# A nanobody on the aromatic face of an actinomycete DNA-binding protein

The surface this nanobody covers is a set of strands rich in tryptophan and other nonpolar residues, bordered by loops that carry tyrosines and charged side chains. It belongs to a DNA-binding protein from Actinomycetes, and the sequence may represent a single domain. All structures and outcomes here are model predictions, and experiments could show something different.

Target: MQGEHTIRLHHTGSRLHGTNDPADGESRLTLDLSVSGAIATGTWKERTAPTGYYRGAVYHGTIQLVVSPHARGMNGRWLGFGKNFIVNSGDWHLEWLEA

Starting nanobody: QVQLVESGGGLVQAGGSLRLSCAVSGRTSSILLVGWFRQAPGKEREFVAGILWKGGPTYVADSAKGRFTISRDNAKNSVYLQMDSLKPEDTALYYCAAGTGFFAVDISDPDRYSYWGQGTQVTVSS

Co-folded model of the target and the binder:
């Protein structure tokens, strides 16, 4: 896949564990999700690369995703926590790249 | 990886305008956000404005709100900072920075950004 991040998901029982393989300057992501039916719910942690003006930061939050019935993907929303008790959220999409 | 090159800085009178450009090249597919920061002599780098790489909301620091606008030209892989109503206190070295990753948390934090340009000087005379 050109132009997209790749996350590897490992499904064991009712759990999904995800991680990426970051290149230099890219973040490291960990997903730890509990699956019930078509819904995956859990946490994420992201460590930014230790480059630039300041060293990398660790961010964490929650995420809930729904699996498409025919899909090759999941859609959902995330919450994350920044400095000074700021909360961010947004949409998030995954598309299946291989069977 | 990702390279960023700023341009458009210069000397301008108070009340004037400048448009800064940030040309982004390399592995742009990994970019989540682009931000402008500035650093005046003797001060820490401070956030000026930020934008999600693929589009979405923009963010502008309180000190620049109503005066500065950030935008992106998808065709040119460039991000712009339009600076209007410039004040002497806007004088600084302006940096373009790119952050990779998955979740746009804390966009005003320099630690969120992995790639930095060399900067372009903006000088506002009274």
């Amino acid at each position: 896949m050109q132009g997209e991040h790749t996350i590897r998901l490992h499904h064991t029982g009712s759990r999904l564990h995800g991680t990426n393989d970051p290149a230099d300057g890219e973040s490291r992501l960990t997903l730890d999700l509990s699956v019930s039916g078509a819904i995956a719910t859990g946490t994420w942690k992201e460590r930014t690369a230790p480059t630039g003006y300041y060293r990398g930061a660790v961010y964490h939050g929650t995420i809930q995703l729904v699996v498409s019935p025919h899909a090759r993907g999941m859609n959902g929303r995330w919450l994350g926590f920044g400095k000074n008790f700021i909360v961010n959220s947004g949409d998030w999409h995954l598309e299946w790249l291989e069977a | 990886q990702v390279q960023l090159v700023e341009s458009g800085g210069g000397l301008v009178q108070a009340g004037g305008s400048l448009r800064l450009s940030c040309a982004v090249s390399g592995r742009t597919s990994s970019i989540l956000l682009v931000g402008w920061f500035r650093q005046a002599p003797g001060k820490e780098r401070e956030f000026v404005a930020g934008i999600l790489w693929k589009g979405g909301p923009t963010y502008v620091a309180d000190s620049a709100k109503g005066r500065f606008t950030i935008s992106r030209d998808n065709a040119k892989n460039s991000v712009y900072l339009q600076m209007d109503s410039l004040k002497p206190e806007d004088t600084a070295l302006y940096y373009c920075a790119a952050g990779t990753g998955f979740f746009a948390v804390d966009i005003s934090d320099p630690d969120r950004y992995s790639y930095w340009g060399q900067g372009t000087q903006v000088t506002v005379s009274s």

Numbering runs sequentially along each chain and follows no antibody scheme. The binder's CDR3 supplies most of the starting contacts. Each candidate carries one substitution and is compared with the working design, the best so far.

## CDR3 over the strands and loops

The first candidate changes the binder's Val105 to Ile, and predicted affinity is about the same. Both side chains rest against the target's Trp44, Tyr59, Trp78 and Gly80, while Ile trades Phe81 for Asn88. Backbone hydrogen bonds from binder residues 103 and 106 are lost. The patch seems to accept either branched side chain, and Val stays.

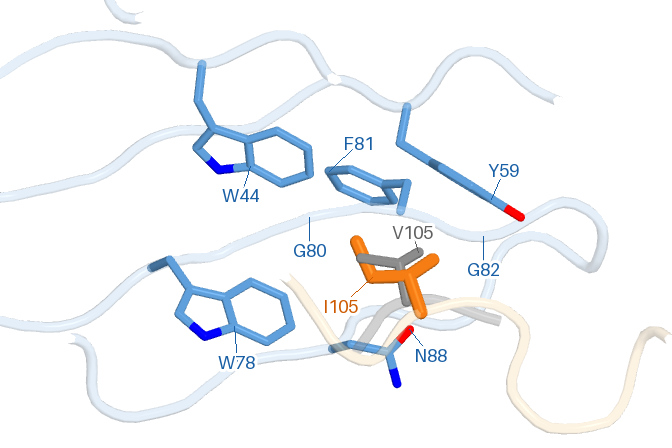
Val105 to Ile near target Trp44, Tyr59 and Trp78, with the old side chain gray, the new one orange and target residues blue. In every panel, a dashed line is a polar contact in that particular model; only those that persist from model to model count as bonds in the text.

Tyr115 to Asp, at the end of CDR3, is expected to give a stronger binder. Tyr lies against the target's Gly25 and hydrogen-bonds to the backbone of Asp24, whereas Asp makes no lasting contact. Losing these contacts does not explain the gain. Asp115 enters the working design.

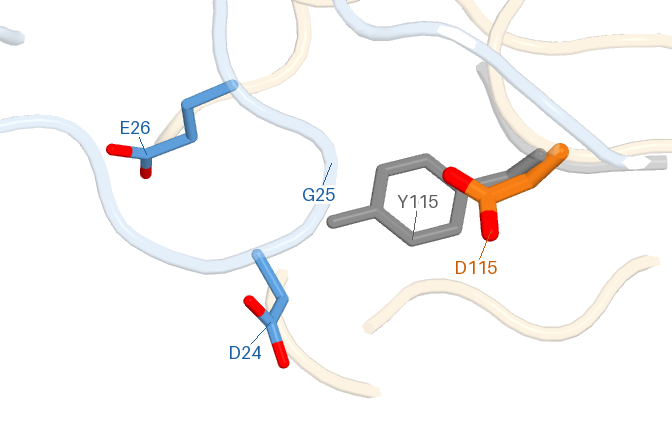
Tyr115 to Asp beside target Asp24, Gly25 and Glu26.

With Phe103 changed to Glu, the binder is predicted to bind far more weakly. The Phe ring occupies a pocket formed by the target's Leu29, Trp44, Ile63, Trp78 and Trp92, and the Glu candidate cannot be placed reliably on the target. Burying a carboxylate among nonpolar walls is probably too costly.

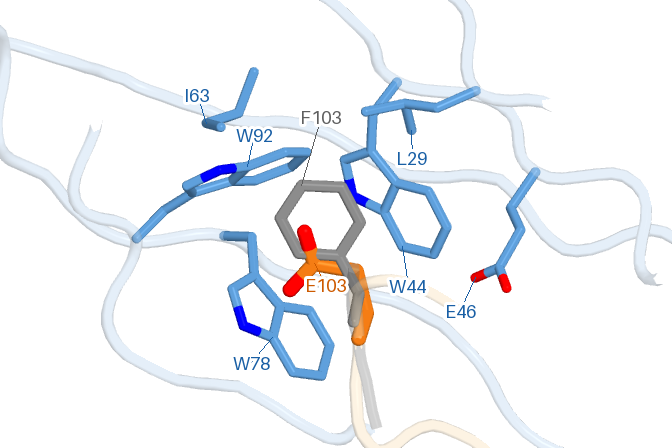
Phe103 to Glu among target Leu29, Trp44, Ile63, Trp78 and Trp92.

Phe103 to Leu brings a large predicted loss. Leu still meets the target's tryptophans, and its backbone hydrogen-bonds to Glu46, but it no longer reaches Leu29 or Ile63. Being nonpolar is apparently not enough without the size and flat shape of the ring.

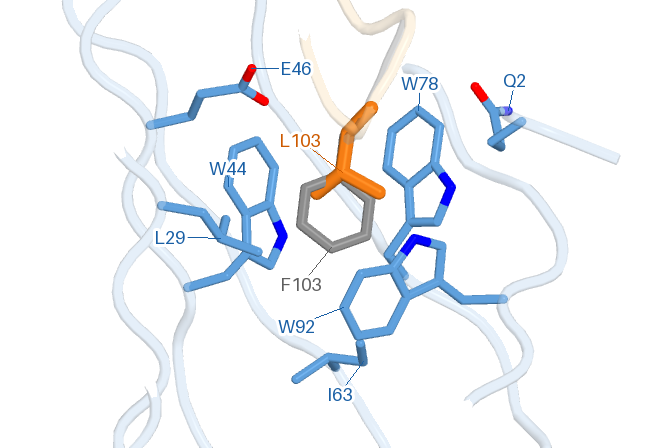
Phe103 to Leu with target Leu29, Trp44, Ile63, Trp78 and Trp92.

When the binder's Gly101 becomes Asn, predicted affinity is lower. Gly only grazes the target's His5, Ser27 and Glu46, and Asn adds just a faint contact with Thr48. The loop may need glycine's small size or backbone freedom here, so Gly stays.

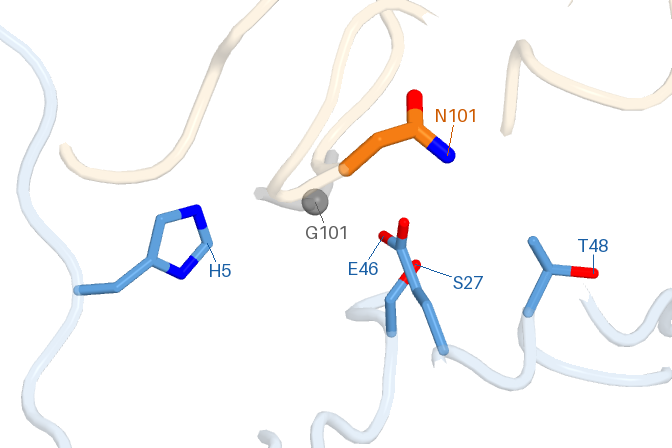
Gly101 to Asn near target His5, Ser27, Glu46 and Thr48.

## CDR1 beside the target's N-terminus

Ile31 to Phe, in CDR1, leaves predicted affinity essentially unchanged. Ile brushes the target's Gly3, and Phe has no persistent partner. Elsewhere, the binder's Ser30 meets target Glu26 and its Ser114 meets Tyr54, without net benefit. Ile is retained.

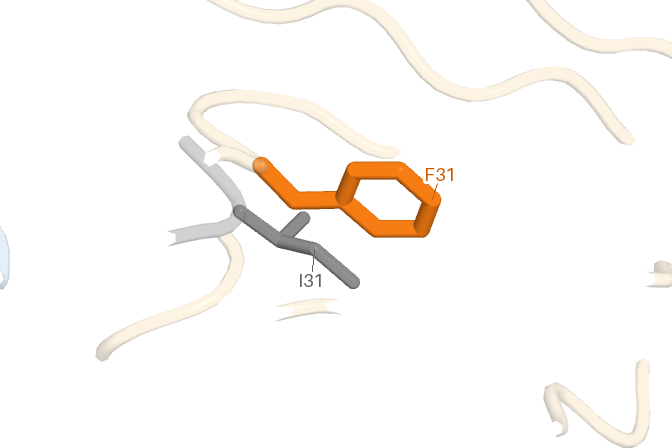
Ile31 to Phe, with no target residue near enough to be drawn.

The candidate with Ile31 changed to Glu is expected to be a much weaker binder. Glu lies against the target's His5, so the position gains contact even as the design suffers. Since Ile and Phe both serve, the charge may be the problem, perhaps by repelling the target's nearby Glu4 or unsettling CDR1.

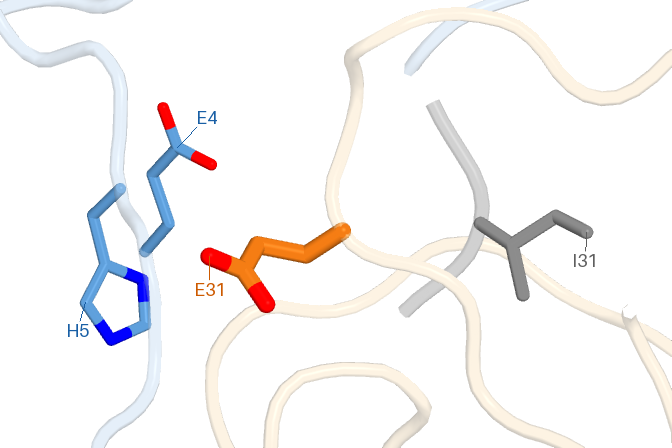
Ile31 to Glu near target Glu4 and His5, with the old binder laid onto the new pose.

## The CDR3 pocket and its rim

Changing Arg112 to Tyr in CDR3 gives neither a predicted gain nor a loss. Arg has no stable contact in the current working design, while Tyr settles against the target's Thr48 and Tyr59. New backbone hydrogen bonds also link binder Thr100 to target His5 and binder Val105 to target Asn88. The added contacts bring no net advantage, and the substitution is set aside.

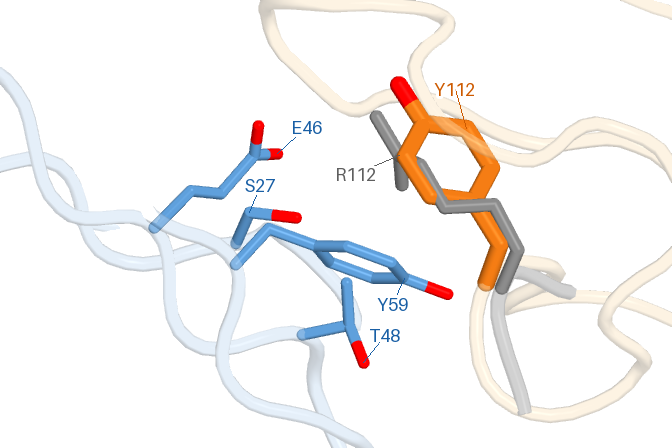
Arg112 to Tyr near target Glu46, Thr48 and Tyr59.

For Phe103 to Tyr, predicted affinity is far lower. The ring keeps the target's Leu29 and tryptophans, and the backbone hydrogen-bonds to Glu46, but contact with Ile63 is lost. Tyr differs only by a hydroxyl, which suggests that the pocket lacks room or a partner for a polar tip.

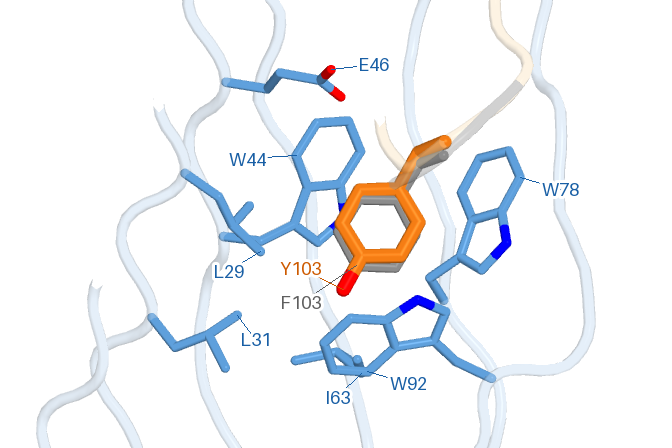
Phe103 to Tyr among target Leu29, Trp44, Ile63, Trp78 and Trp92.

Asp106 to Ser, further along CDR3, is predicted to bind much more weakly. Asp sits against the target's Gly82 and hydrogen-bonds to the backbone of Lys83, while the Ser candidate has no dependable modelled pose. Ser is shorter and uncharged, and may be unable to hold this stretch of the loop in place.

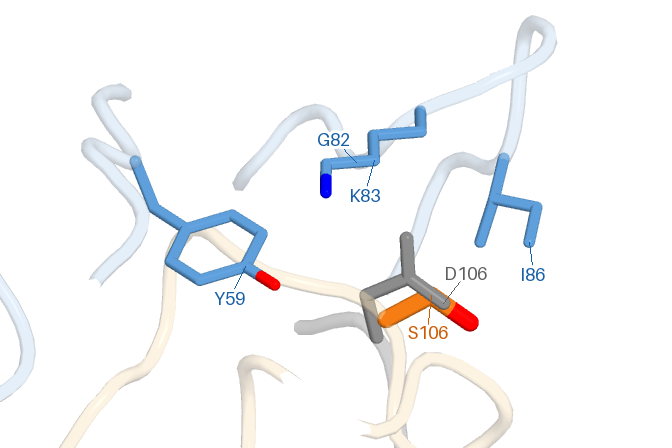
Asp106 to Ser near target Gly82, Lys83 and Ile86, with the variant laid onto the earlier design's pose.

A large predicted loss follows from Phe103 to Pro. The pocket contacts of Phe give way to a complex whose arrangement is uncertain. Pro is too small to fill the space, restricts the backbone and lacks an amide hydrogen. Together with Glu, Leu and Tyr, it points to a pocket closely matched to Phe, which stays.

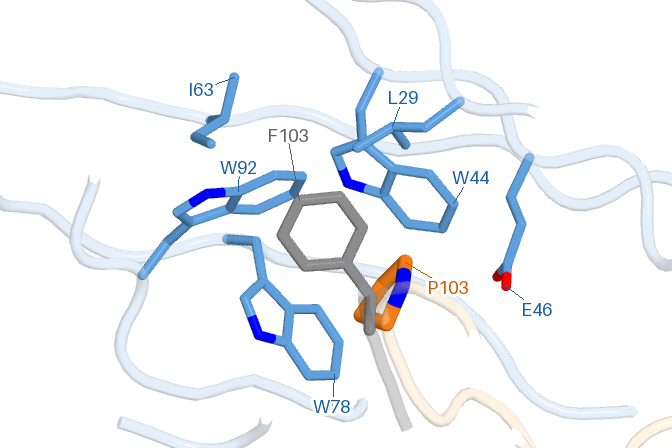
Phe103 to Pro with target Trp44, Glu46, Trp78 and Trp92.

Ser108 to Tyr is expected to make a weaker binder. This CDR3 serine has no regular contact with the target. Tyr reaches the target's Ile86, and the binder's Asp106 gains contact with Lys83. These additions do not account for the loss, though the bulky ring might strain the loop.

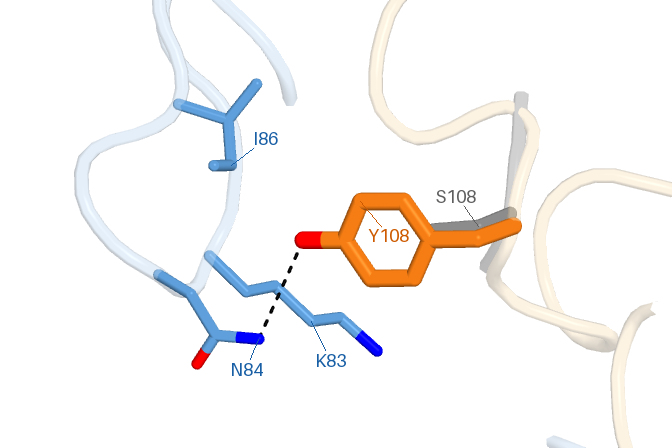
Ser108 to Tyr beside target Lys83, Asn84 and Ile86.

Replacing the binder's Asp111 with Ile lowers predicted affinity. Asp forms a salt bridge with the target's Lys83, which Ile exchanges for nonpolar contact with Tyr54. The charge pair seems to be worth more at this edge of the site, and Asp is kept.

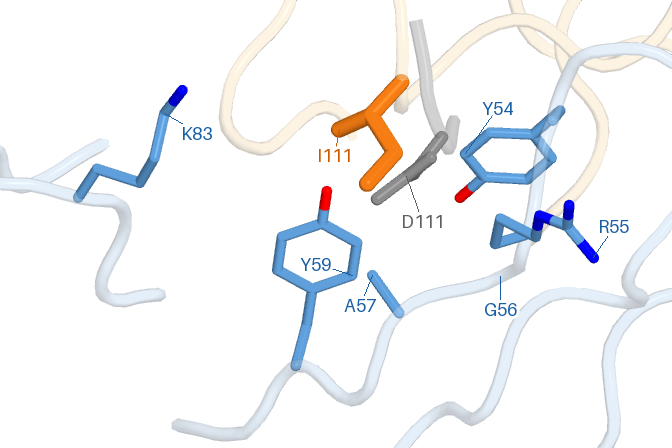
Asp111 to Ile near target Tyr54, Gly56 and Lys83.

## The CDR1 edge and the flanks of the pocket

With Leu32 changed to Asn in CDR1, the candidate is predicted to bind more weakly. A glancing contact with the target's Gln2 becomes an equally light one with His5. The binder's Ser30 gains contact with target Glu26, and its Thr100 a hydrogen bond to Ser27. The contacts leave the loss unexplained, but Leu may help support the binder's own loops.

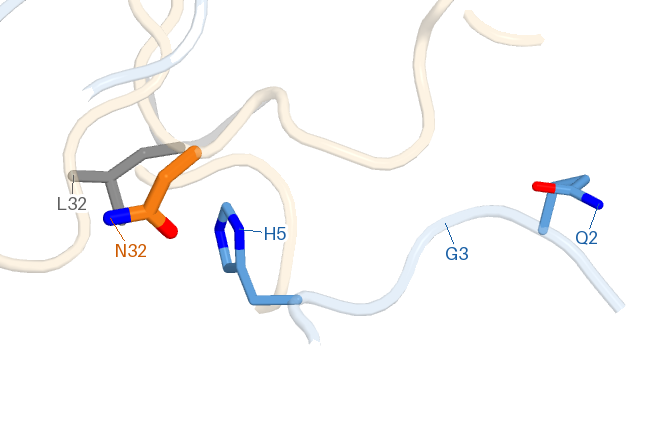
Leu32 to Asn near target Gln2, Gly3 and His5.

Ala104 to Val, in the middle of CDR3, gives a predicted gain. Ala only skims the target's Trp78 and Asn88, whereas the backbones of Val104 and its neighbor Val105 both hydrogen-bond to Asn88. The binder's Asp106 shifts from target Gly82 and the Lys83 backbone to Ile86, its Asp111 meets Gly56, and its Phe103 loses touch with Ile63. Branched Val may favor a backbone shape suited to Asn88. It joins Asp115 in the working design.

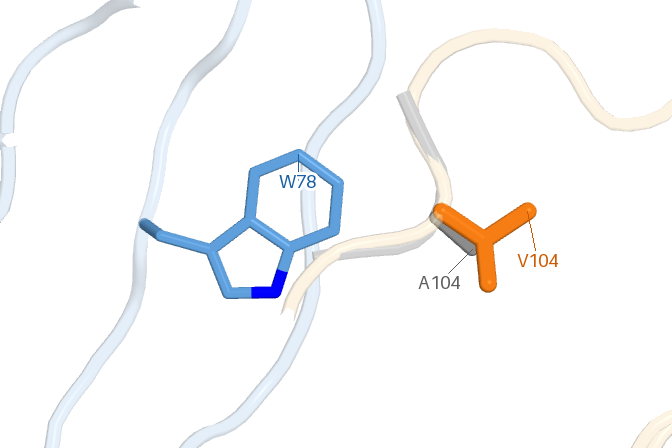
Ala104 to Val beside target Trp78.

The candidate carrying Arg112 to Leu is predicted to bind more tightly. In the current working design, Arg forms a salt bridge with the target's Glu46 and lies against Thr48 and Tyr59. Leu keeps only Tyr59. Hydrogen bonds appear from binder Ser29 to target Glu4 and from framework Gln39 to target Tyr53, while the binder's Thr100 trades bonds with Gly25 and Ser27 for one with His5.

A compact nonpolar side chain may let the binder seat better than Arg does. The larger Tyr brought no gain here, although it was tried before Val104 was present. Leu112 is carried forward.

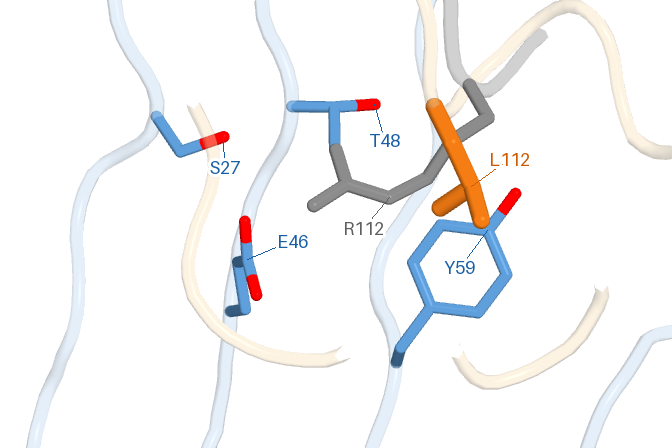
Arg112 to Leu near target Glu46, Thr48 and Tyr59.

## The interface as a whole

The best design combines Tyr115 to Asp, Ala104 to Val and Arg112 to Leu. Its predicted affinity is far higher than that of the starting nanobody, and its interface is modelled with confidence.

Final nanobody: QVQLVESGGGLVQAGGSLRLSCAVSGRTSSILLVGWFRQAPGKEREFVAGILWKGGPTYVADSAKGRFTISRDNAKNSVYLQMDSLKPEDTALYYCAAGTGFFVVDISDPDLYSDWGQGTQVTVSS

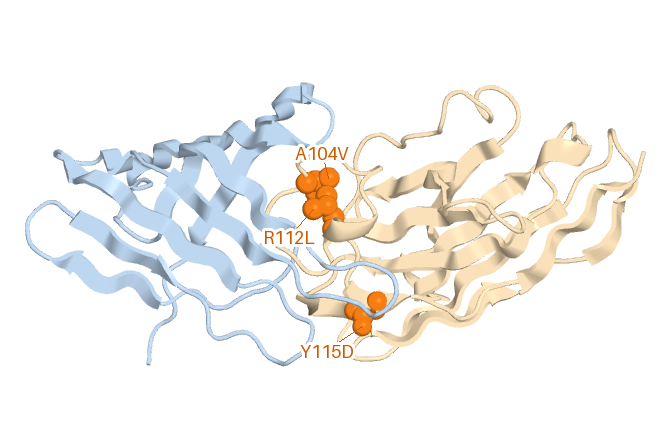
The final complex, with the target pale blue, the binder pale orange and side chains that differ from the start as orange spheres.

The predictions favor a nonpolar CDR3 core. Binder position 103 needs Phe for the pocket of target Leu29, Trp44, Ile63, Trp78 and Trp92. Beside it, the binder's Phe102 covers target His5, Ile7 and Leu29, though no substitution tests its role. Val or Ile suits position 105 against target Trp44, Tyr59 and Trp78. Val is preferred to Ala at 104, and Leu to Arg at 112, next to target Tyr59.

At the rim, the predictions favor acidic side chains near the target's Lys83. The binder's Asp109 and Asp111 form salt bridges with it, and Asp106 is worth keeping even though it has no firm contact in the final model. Asp is also preferred to Tyr at 115, for reasons the contacts do not reveal.

The changes to avoid in the binder are a smaller, charged or hydroxyl-bearing residue at 103, Ser at 106, Ile at 111, added bulk at 101 or 108, Glu at 31 and Asn at 32. On this surface, extra contacts alone are a poor guide to predicted affinity.